Nanobody design against ArsR2

The target is the arsenic resistance transcriptional regulator ArsR2 from Gammaproteobacteria.

Target sequence: MDESLKLFKALADETRLQLILLLTHGPMCVCDLMSAIDESQPKVSRHLALLRDDNILVGERKGKWVYYELNPDLPENWTQILNIAANTHKDELLQKVSHLNTCETANPQRCN

Starting nanobody, numbered sequentially along the chain: EVQLVESGGGLVQAGGSLRLSCVASGITLGNNVLAWYRQPPGNERDWVATIVGDKTAYADSVKGRFTVSRDNAKNTLYLQMNSLEPEDTATYYCWDFLKRIWGQGTLVTVSS

Predicted starting complex, target first:
């Protein structure tokens, strides 16, 4: 029960839900996540930290950029829930993903 | 054993076409969040296209030239690549979110 409650509490915020669902598409650098979500950089960073502290996502430095991805060790039941959620919100989610491309030309310091 | 195996890469002249396949075994692709990424030589993996259910999205650099599709009867994800350019040279990878796995990649080389 407590493990399921942790996942649902993480999902019960519009910004965190959007971040998690974007990452179902694969790893993304932090500046792509910020450009896809219409929120301030400090707010997005705070939510990323909360998700990392709960082991829902992990950060990895790849060259000059920090990339986030969903934790590879997430229980299969959790990934099934996320897969269903991604399908439910696919129109909105795919619109946000279609505007990604900022990291390769963006200021490297903004992706940290 | 869960595997994704890409095929269909090769050497092609600029302006040519290729169709990549990603055959899944040990997992049903179904409505999973599925994506194609590519890794140009000496660079990081870049998102190319995503399919979720009946909806698709594409990176700006491939929009109008590439088409992602899925054949559930063959448990296969496809990437049709038209009007290929030298900048499309990369190793192409498929991604399945449900199992968080990549294929081993298929090399596409576009000569000018």
């Amino acid at each position: 029960m407590d493990e399921s409650l942790k996942l649902f509490k993480a999902l019960a915020d519009e910004t965190r839900l959007q971040l998690i669902l974007l990452l179902t598409h694969g790893p993304m650098c932090v500046c792509d996540l910020m450009s896809a979500i219409d929120e301030s950089q400090p707010k997005v960073s705070r939510h990323l930290a909360l998700l990392r502290d709960d082991n829902i996502l992990v950060g990895e430095r790849k060259g000059k950029w920090v990339y986030y991805e969903l934790n590879p060790d997430l229980p299969e039941n959790w990934t099934q829930i996320l897969n269903i959620a991604a399908n439910t919100h696919k129109d909105e989610l795919l619109q946000k993903v279609s505007h990604l491309n900022t990291c390769e030309t963006a200021n490297p310091q903004r992706c940290n | 054993e869960v595997q994704l195996v890409e095929s269909g890469g090769g050497l092609v002249q600029a302006g040519g076409s290729l169709r990549l396949s990603c055959v899944a075994s040990g997992i049903t692709l179904g409505n999973n969040v599925l994506a194609w990424y590519r890794q140009p030589p000496g660079n990081e993996r870049d998102w190319v296209a995503t399919i979720v259910g009946d909806k698709t999205a594409y990176a700006d650099s491939v929009k109008g030239r590439f088409t992602v599709s899925r054949d559930n009867a063959k448990n296969t994800l496809y990437l049709q690549m038209n009007s290929l350019e030298p900048e499309d040279t990369a190793t192409y990878y498929c991604w399945d979110f449900l199992k968080r796995i990549w294929g081993q990649g298929t090399l596409v080389t576009v000569s000018s």

All structures and binding changes described here are computed predictions, and none has been checked by measurement.

1. Modelling places p.Val52Met + p.Phe97Tyr far below the template, the best design so far and here the starting nanobody. In the template, CDR2 Val52 rests on target Asn87, Lys90 and Leu94, while CDR3 Phe97 fits against target Thr24, Leu70, Thr79, Leu82 and Asn83. The mutant has no reliable pose. A longer side chain or an added hydroxyl may fit these sites poorly.

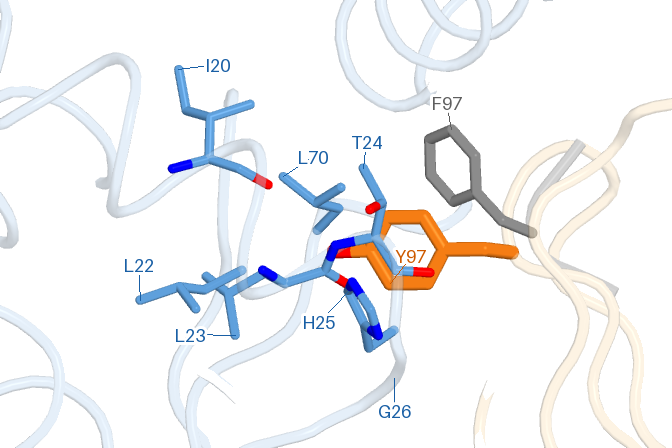
The p.Phe97Tyr swap, overlaid on the template pose near target Thr24, His25 and Leu70, with the old side chain gray, the new one orange and target residues blue. In every panel, a dashed line is a polar contact in that particular model; the text counts only contacts that most of the models share.

2. Bearing p.Asn31Leu + p.Val33Ser, the nanobody is predicted to bind far less strongly. These CDR1 positions make backbone hydrogen bonds to target Asn87 and Asn83 respectively, and Val33 also lies against target Thr24 and His25. Serine offers less nonpolar surface there, but without a trustworthy pose I cannot assign the loss.

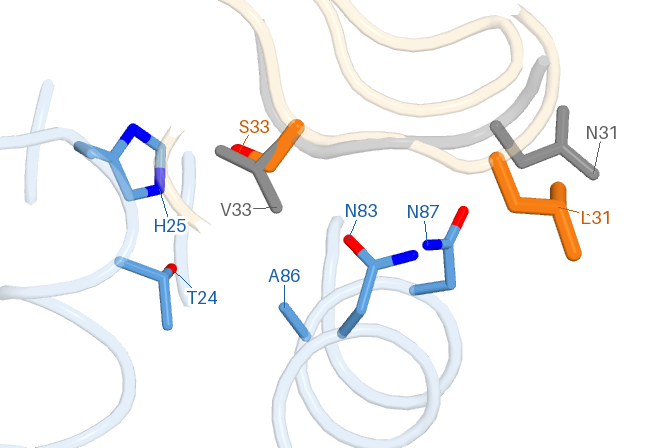
The p.Asn31Leu + p.Val33Ser swaps on the template pose, beside target Thr24, His25, Asn83 and Asn87.

3. With p.Asn31Tyr + p.Arg100Glu, we expect much weaker binding. CDR3 Arg100 hydrogen-bonds to the backbone of target Asn71, Pro72 and Leu74. Glutamate cannot donate to backbone carbonyls, and tyrosine adds bulk to CDR1. Either could matter, and the model settles on no clear placement.

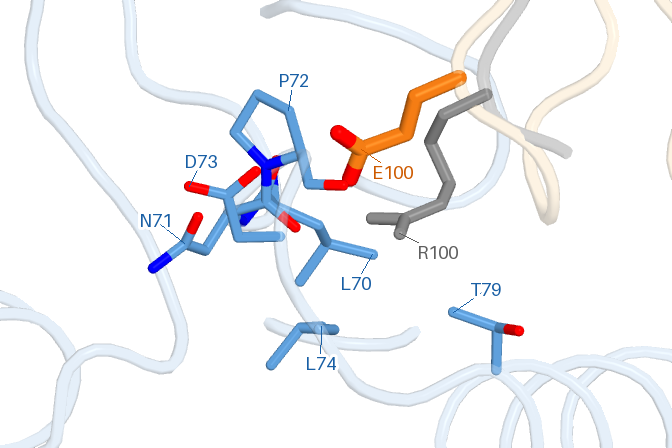
The p.Arg100Glu swap on the template pose, near target Asn71, Pro72 and Leu74.

4. When it comes to p.Leu34Asn + p.Arg100Gln, predicted binding gets better. Gln100 keeps a hydrogen bond to the backbone of target Asn71 and contact with Thr79, but gives up arginine's bonds to Pro72 and Leu74. CDR1 position 34 has no persistent target contact before or after. The contacts do not explain the gain, and both swaps enter the template.

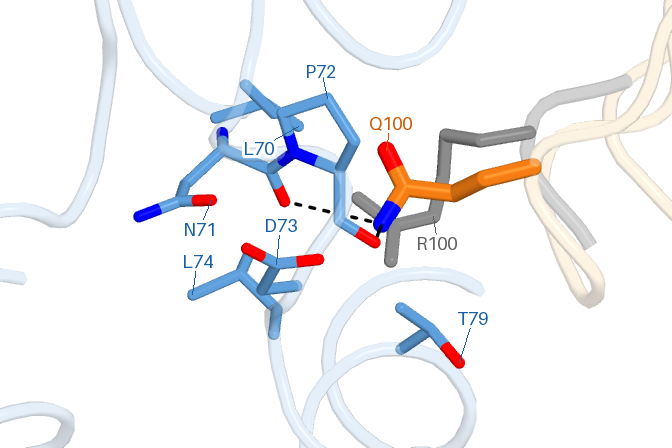
The p.Arg100Gln swap beside target Asn71, Pro72, Leu74 and Thr79.

5. Applied to this template, p.Gly53Asp + p.Leu98Val is computed to favor binding. Where CDR2 Gly53 only grazes the target, aspartate lies against Lys90 and forms a salt bridge with it. CDR3 Val98 retains the backbone hydrogen bond to target Thr79, while its packing moves from Thr79 and Gln80 to Asn83. A hydrogen bond to target Asn83 also passes from binder Asn32 to Asn31. The new charge pair is a plausible contributor, though it is not tested alone. Both swaps are carried forward.

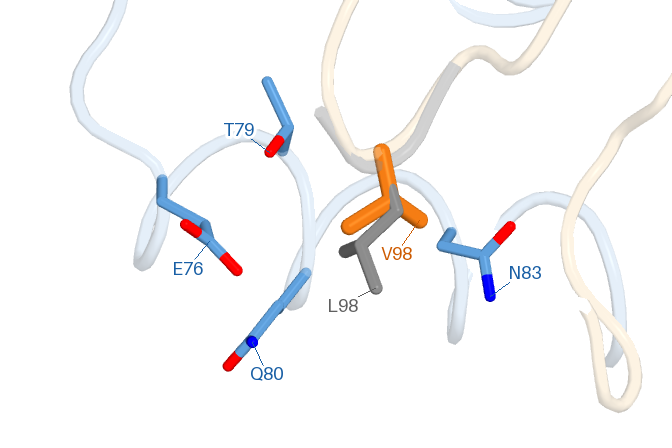
The p.Leu98Val swap beside target Thr79, Gln80 and Asn83.

6. The calculation puts p.Asn31Tyr + p.Phe97Asn far below the template. Tyr31 keeps only the backbone bond to target Asn87, losing asparagine's side-chain bonds to Asn83 and Asn87. Asn97 hydrogen-bonds to target Asn83 but surrenders all the ring's packing, and binder Thr50 loses its bond to target His25. The new polar contact seems a poor trade.

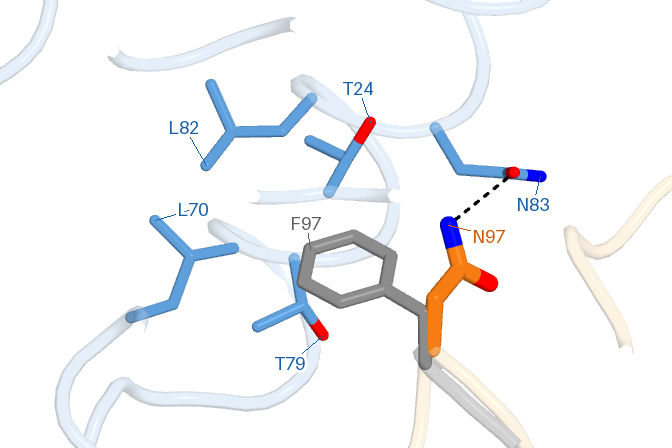
The p.Phe97Asn swap among target Thr24, Leu70, Thr79, Leu82 and Asn83.

7. Carrying p.Val52Ala + p.Asp53Ser, the binder is modelled as binding much less strongly. Ala52 no longer reaches target Leu94 and merely brushes Asn87 and Lys90. Ser53 makes a backbone hydrogen bond to target Asn87 but cannot form the Lys90 salt bridge. Binder Asn31 and Val33 also shed contacts, suggesting that CDR2 helps seat CDR1.

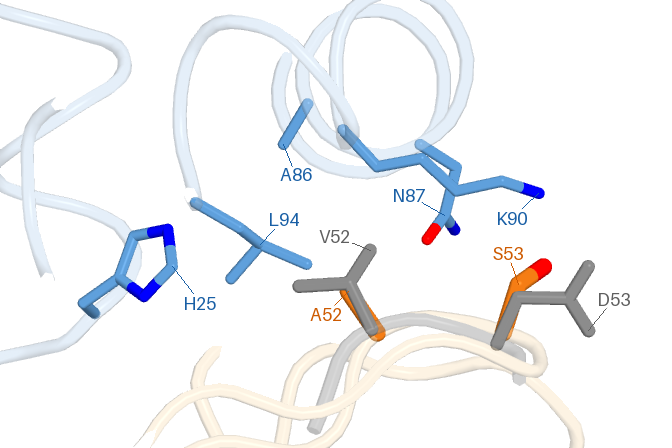
The p.Val52Ala + p.Asp53Ser swaps facing target Asn87, Lys90 and Leu94.

8. If we introduce p.Asp53Asn + p.Gln100Arg, binding is expected to weaken. Asn53 resembles aspartate in shape but lacks its charge, and all but lets go of target Lys90. Arg100 recovers its bonds to the backbone of target Pro72 and Leu74, yet the pair still falls short. That fits a useful salt bridge at binder position 53, although the arginine may carry its own cost.

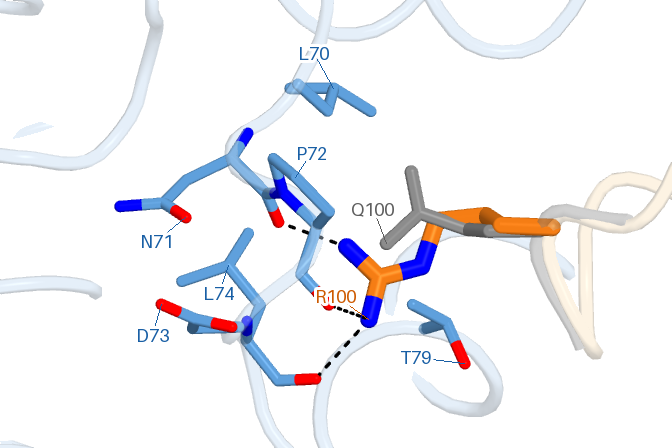
The p.Gln100Arg swap next to target Asn71, Pro72, Leu74 and Thr79.

9. As for p.Ala59Lys + p.Phe97Met, predicted binding stays about where it was. CDR2 Ala59 hardly meets the target, whereas lysine reaches Glu104 for a salt bridge. Met97 preserves the ring's contacts except that with target Thr79, and binder Gln100 loses its bond to target Asn71. Methionine may be a fair hydrophobic substitute, or the salt bridge may mask a loss. The template is unchanged.

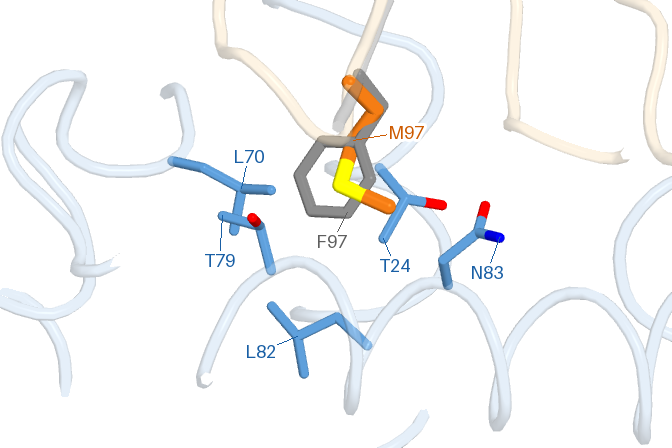
The p.Phe97Met swap among target Thr24, Leu70, Thr79, Leu82 and Asn83.

10. On the same template, p.Phe97Tyr + p.Gln100Tyr strongly disfavors binding in the model. Tyr97 keeps most of phenylalanine's partners but loses target Asn83, as does binder Asn31's hydrogen bond. Tyr100 exchanges the bond to target Asn71 for bonds to Glu69 and the Leu70 backbone, and leaves Thr79. The added bulk may shift CDR3, though the contact changes look modest for so large a drop.

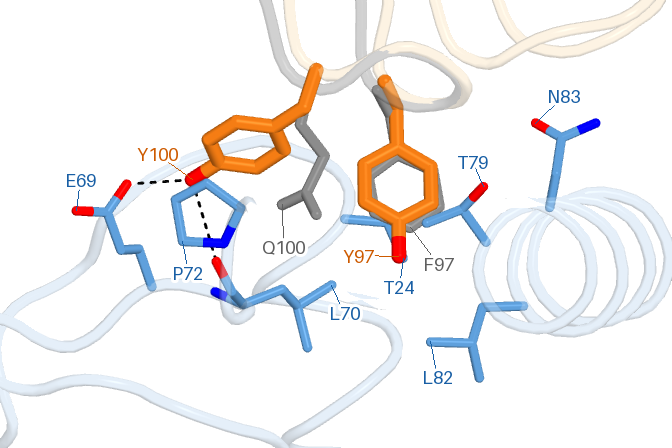
The p.Phe97Tyr + p.Val98-flanking p.Gln100Tyr swaps near target Thr24, Glu69, Leu70, Pro72 and Asn83.

11. Prediction ranks p.Val52Ala + p.Val98Ala far beneath the template. Ala52 holds target Leu94 but loses Asn87 and Lys90. Ala98 keeps its backbone bond to target Thr79 but no longer packs against Asn83. A few contacts appear elsewhere, including binder Asp46 with target Glu104, without making up the deficit. The valines' branches probably fill space that alanine leaves open.

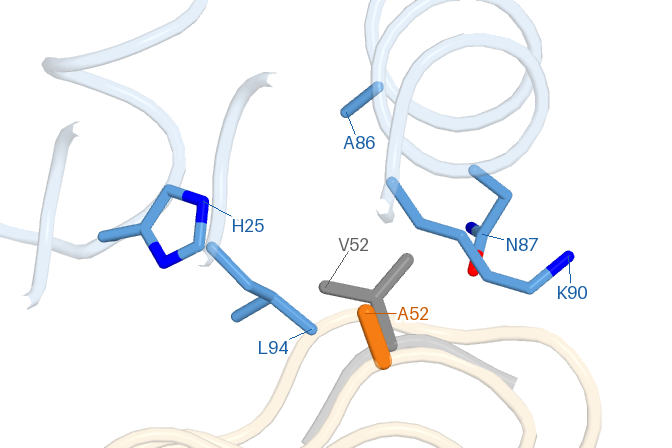
The p.Val52Ala swap facing target Asn87, Lys90 and Leu94.

12. Bearing p.Phe97Leu + p.Val98Ser, the nanobody has a much lower predicted affinity. Leu97 still meets target Thr24, Leu82 and Asn83 but not Leu70 or Thr79, and Ser98 retains only the backbone bond to Thr79. Binder Val33 also comes away from target Thr24 and His25. Hydrophobicity alone may not suffice at position 97, though the serine could share the responsibility.

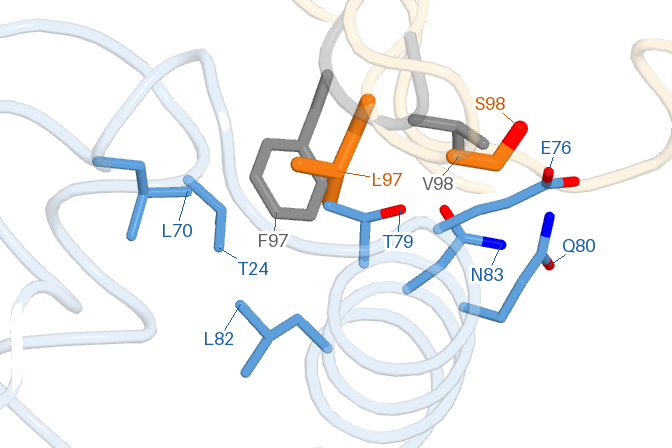
The p.Phe97Leu + p.Val98Ser swaps beside target Thr24, Leu70, Thr79, Leu82 and Asn83.

13. If the template takes p.Asn31Ser + p.Val33Thr, it is expected to bind less strongly. Ser31 keeps just the backbone bond to target Asn87. Thr33 adds a hydrogen bond to target Asn83 but loses valine's packing on Thr24 and His25. I read this as a preference for an amide at binder position 31, a nonpolar group at 33, or both.

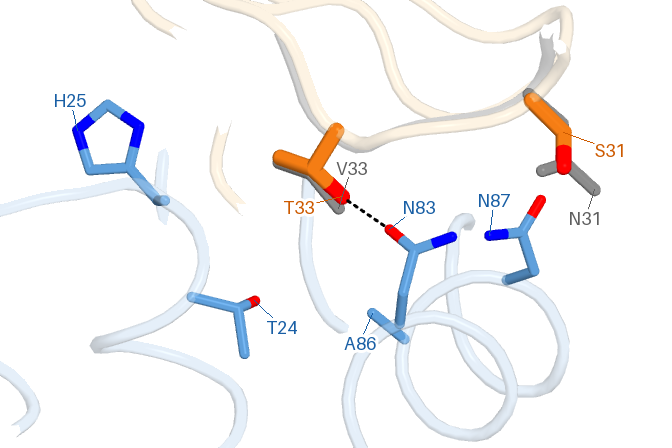
The p.Asn31Ser + p.Val33Thr swaps near target Thr24, His25, Asn83 and Asn87.

14. Turning to p.Ala59Ser + p.Phe97Ser, computed binding gets worse. Ser59, like alanine, only skims target Asn101, while Ser97 retains Thr24 alone of the ring's partners. The missing ring is the likelier cause. The contacts do not explain why this loss is milder than that of the mutant containing Leu97.

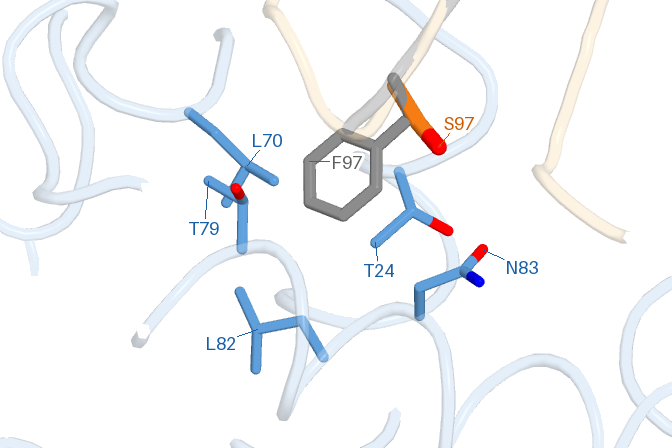
The p.Phe97Ser swap among target Thr24, Leu70, Thr79, Leu82 and Asn83.

15. Applied to the template, p.Ala57Trp + p.Trp95Tyr is predicted to disfavor binding heavily. CDR2 Ala57 sits against target Leu94, where tryptophan may not fit. CDR3 Trp95 hydrogen-bonds to the backbone of target Thr24 and covers His25 and Gly26, a geometry tyrosine may not reproduce. No dependable pose emerges to test either idea.

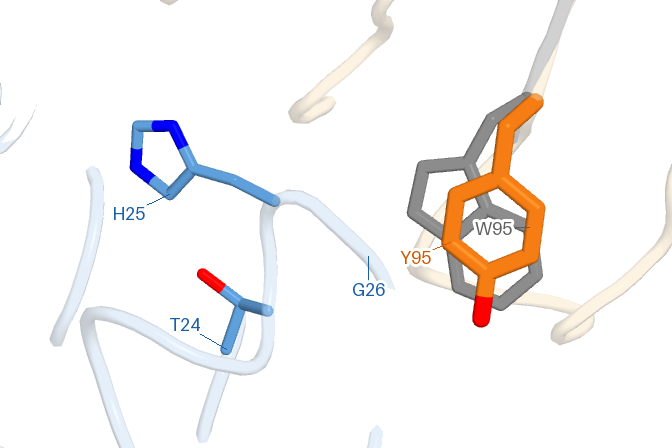
The p.Trp95Tyr swap on the template pose, beside target Thr24, His25 and Gly26.

16. Modelling sets p.Lys55Arg + p.Phe97Tyr far below the template. CDR2 Lys55 runs along target Lys90 and Leu94 and forms a salt bridge with Asp91. Arginine keeps the charge with a broader tip, but the mutant's placement is too uncertain to inspect. Every mutant containing Tyr97 so far fares badly, which casts suspicion on the hydroxyl without clearing the arginine.

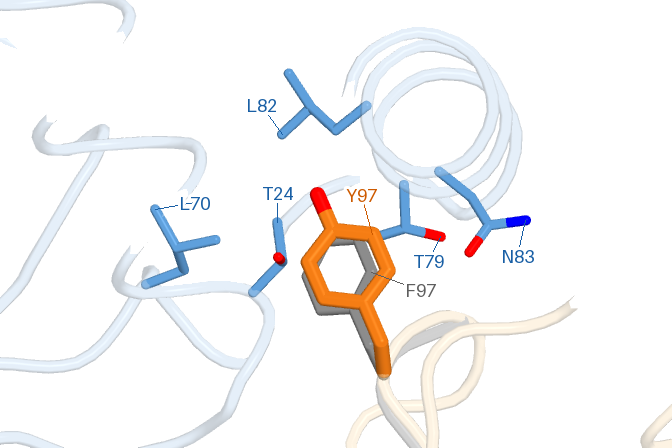
The p.Phe97Tyr swap on the template pose, among target Thr24, Leu70, Thr79, Leu82 and Asn83.

17. With p.Ala57Ile + p.Phe97Pro, the binder is predicted to hold the target far less strongly. Isoleucine may crowd target Leu94, while proline removes the aromatic ring and constrains the CDR3 backbone. These remain guesses, since the complex has no convincing pose.

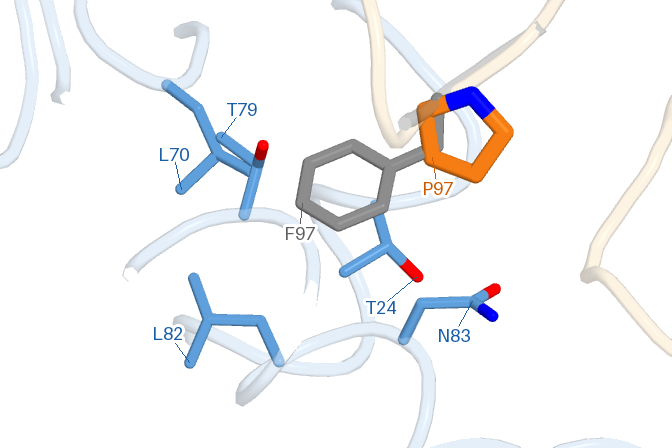
The p.Phe97Pro swap near target Thr24, Leu70, Thr79, Leu82 and Asn83.

The best design is mutant 5, carrying p.Leu34Asn + p.Gly53Asp + p.Leu98Val + p.Arg100Gln. Its predicted binding is far better than the starting nanobody's, and its modelled interface is moderately confident.

Final sequence: EVQLVESGGGLVQAGGSLRLSCVASGITLGNNVNAWYRQPPGNERDWVATIVDDKTAYADSVKGRFTVSRDNAKNTLYLQMNSLEPEDTATYYCWDFVKQIWGQGTLVTVSS

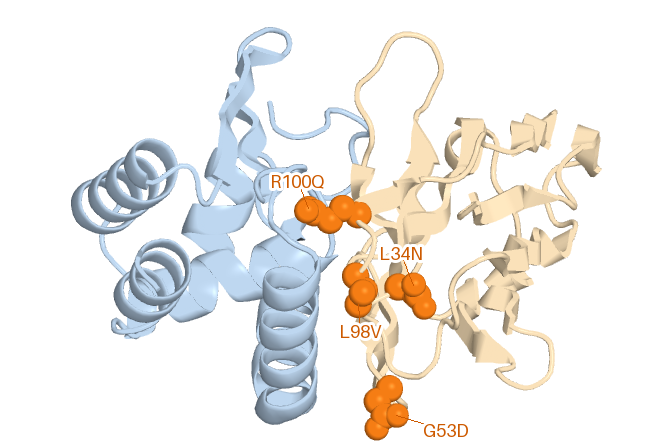
The whole final complex, with the target pale blue, the binder pale orange and the side chains that differ from the start as orange spheres.

Because the swaps come in pairs, what this target wants at any one position is an inference. In CDR3, the predictions favor Phe97 against target Thr24, Leu70, Thr79, Leu82 and Asn83, with methionine a possible alternative. They also favor Trp95 over target His25 and Gly26, a branched nonpolar Val98 by Asn83, and a neutral hydrogen-bond donor, Gln100, at the Asn71 backbone.

In CDR2, they favor compact Val52 and Ala57 against target Leu94, with complementary charges alongside: binder Asp53 and Asp54 for target Lys90, and binder Lys55 for target Asp91. In CDR1, Asn31 bridges target Asn83 and Asn87, and nonpolar Val33 covers Thr24 and His25. Binder Tyr37, Trp47, Thr50 and Lys99 also hold the interface but are never varied.

The predictions argue against tyrosine, leucine, proline or small polar residues at binder position 97, alanine at 52 or 98, and extra bulk at 31 or 57. They generally disfavor trading established packing for a new hydrogen bond.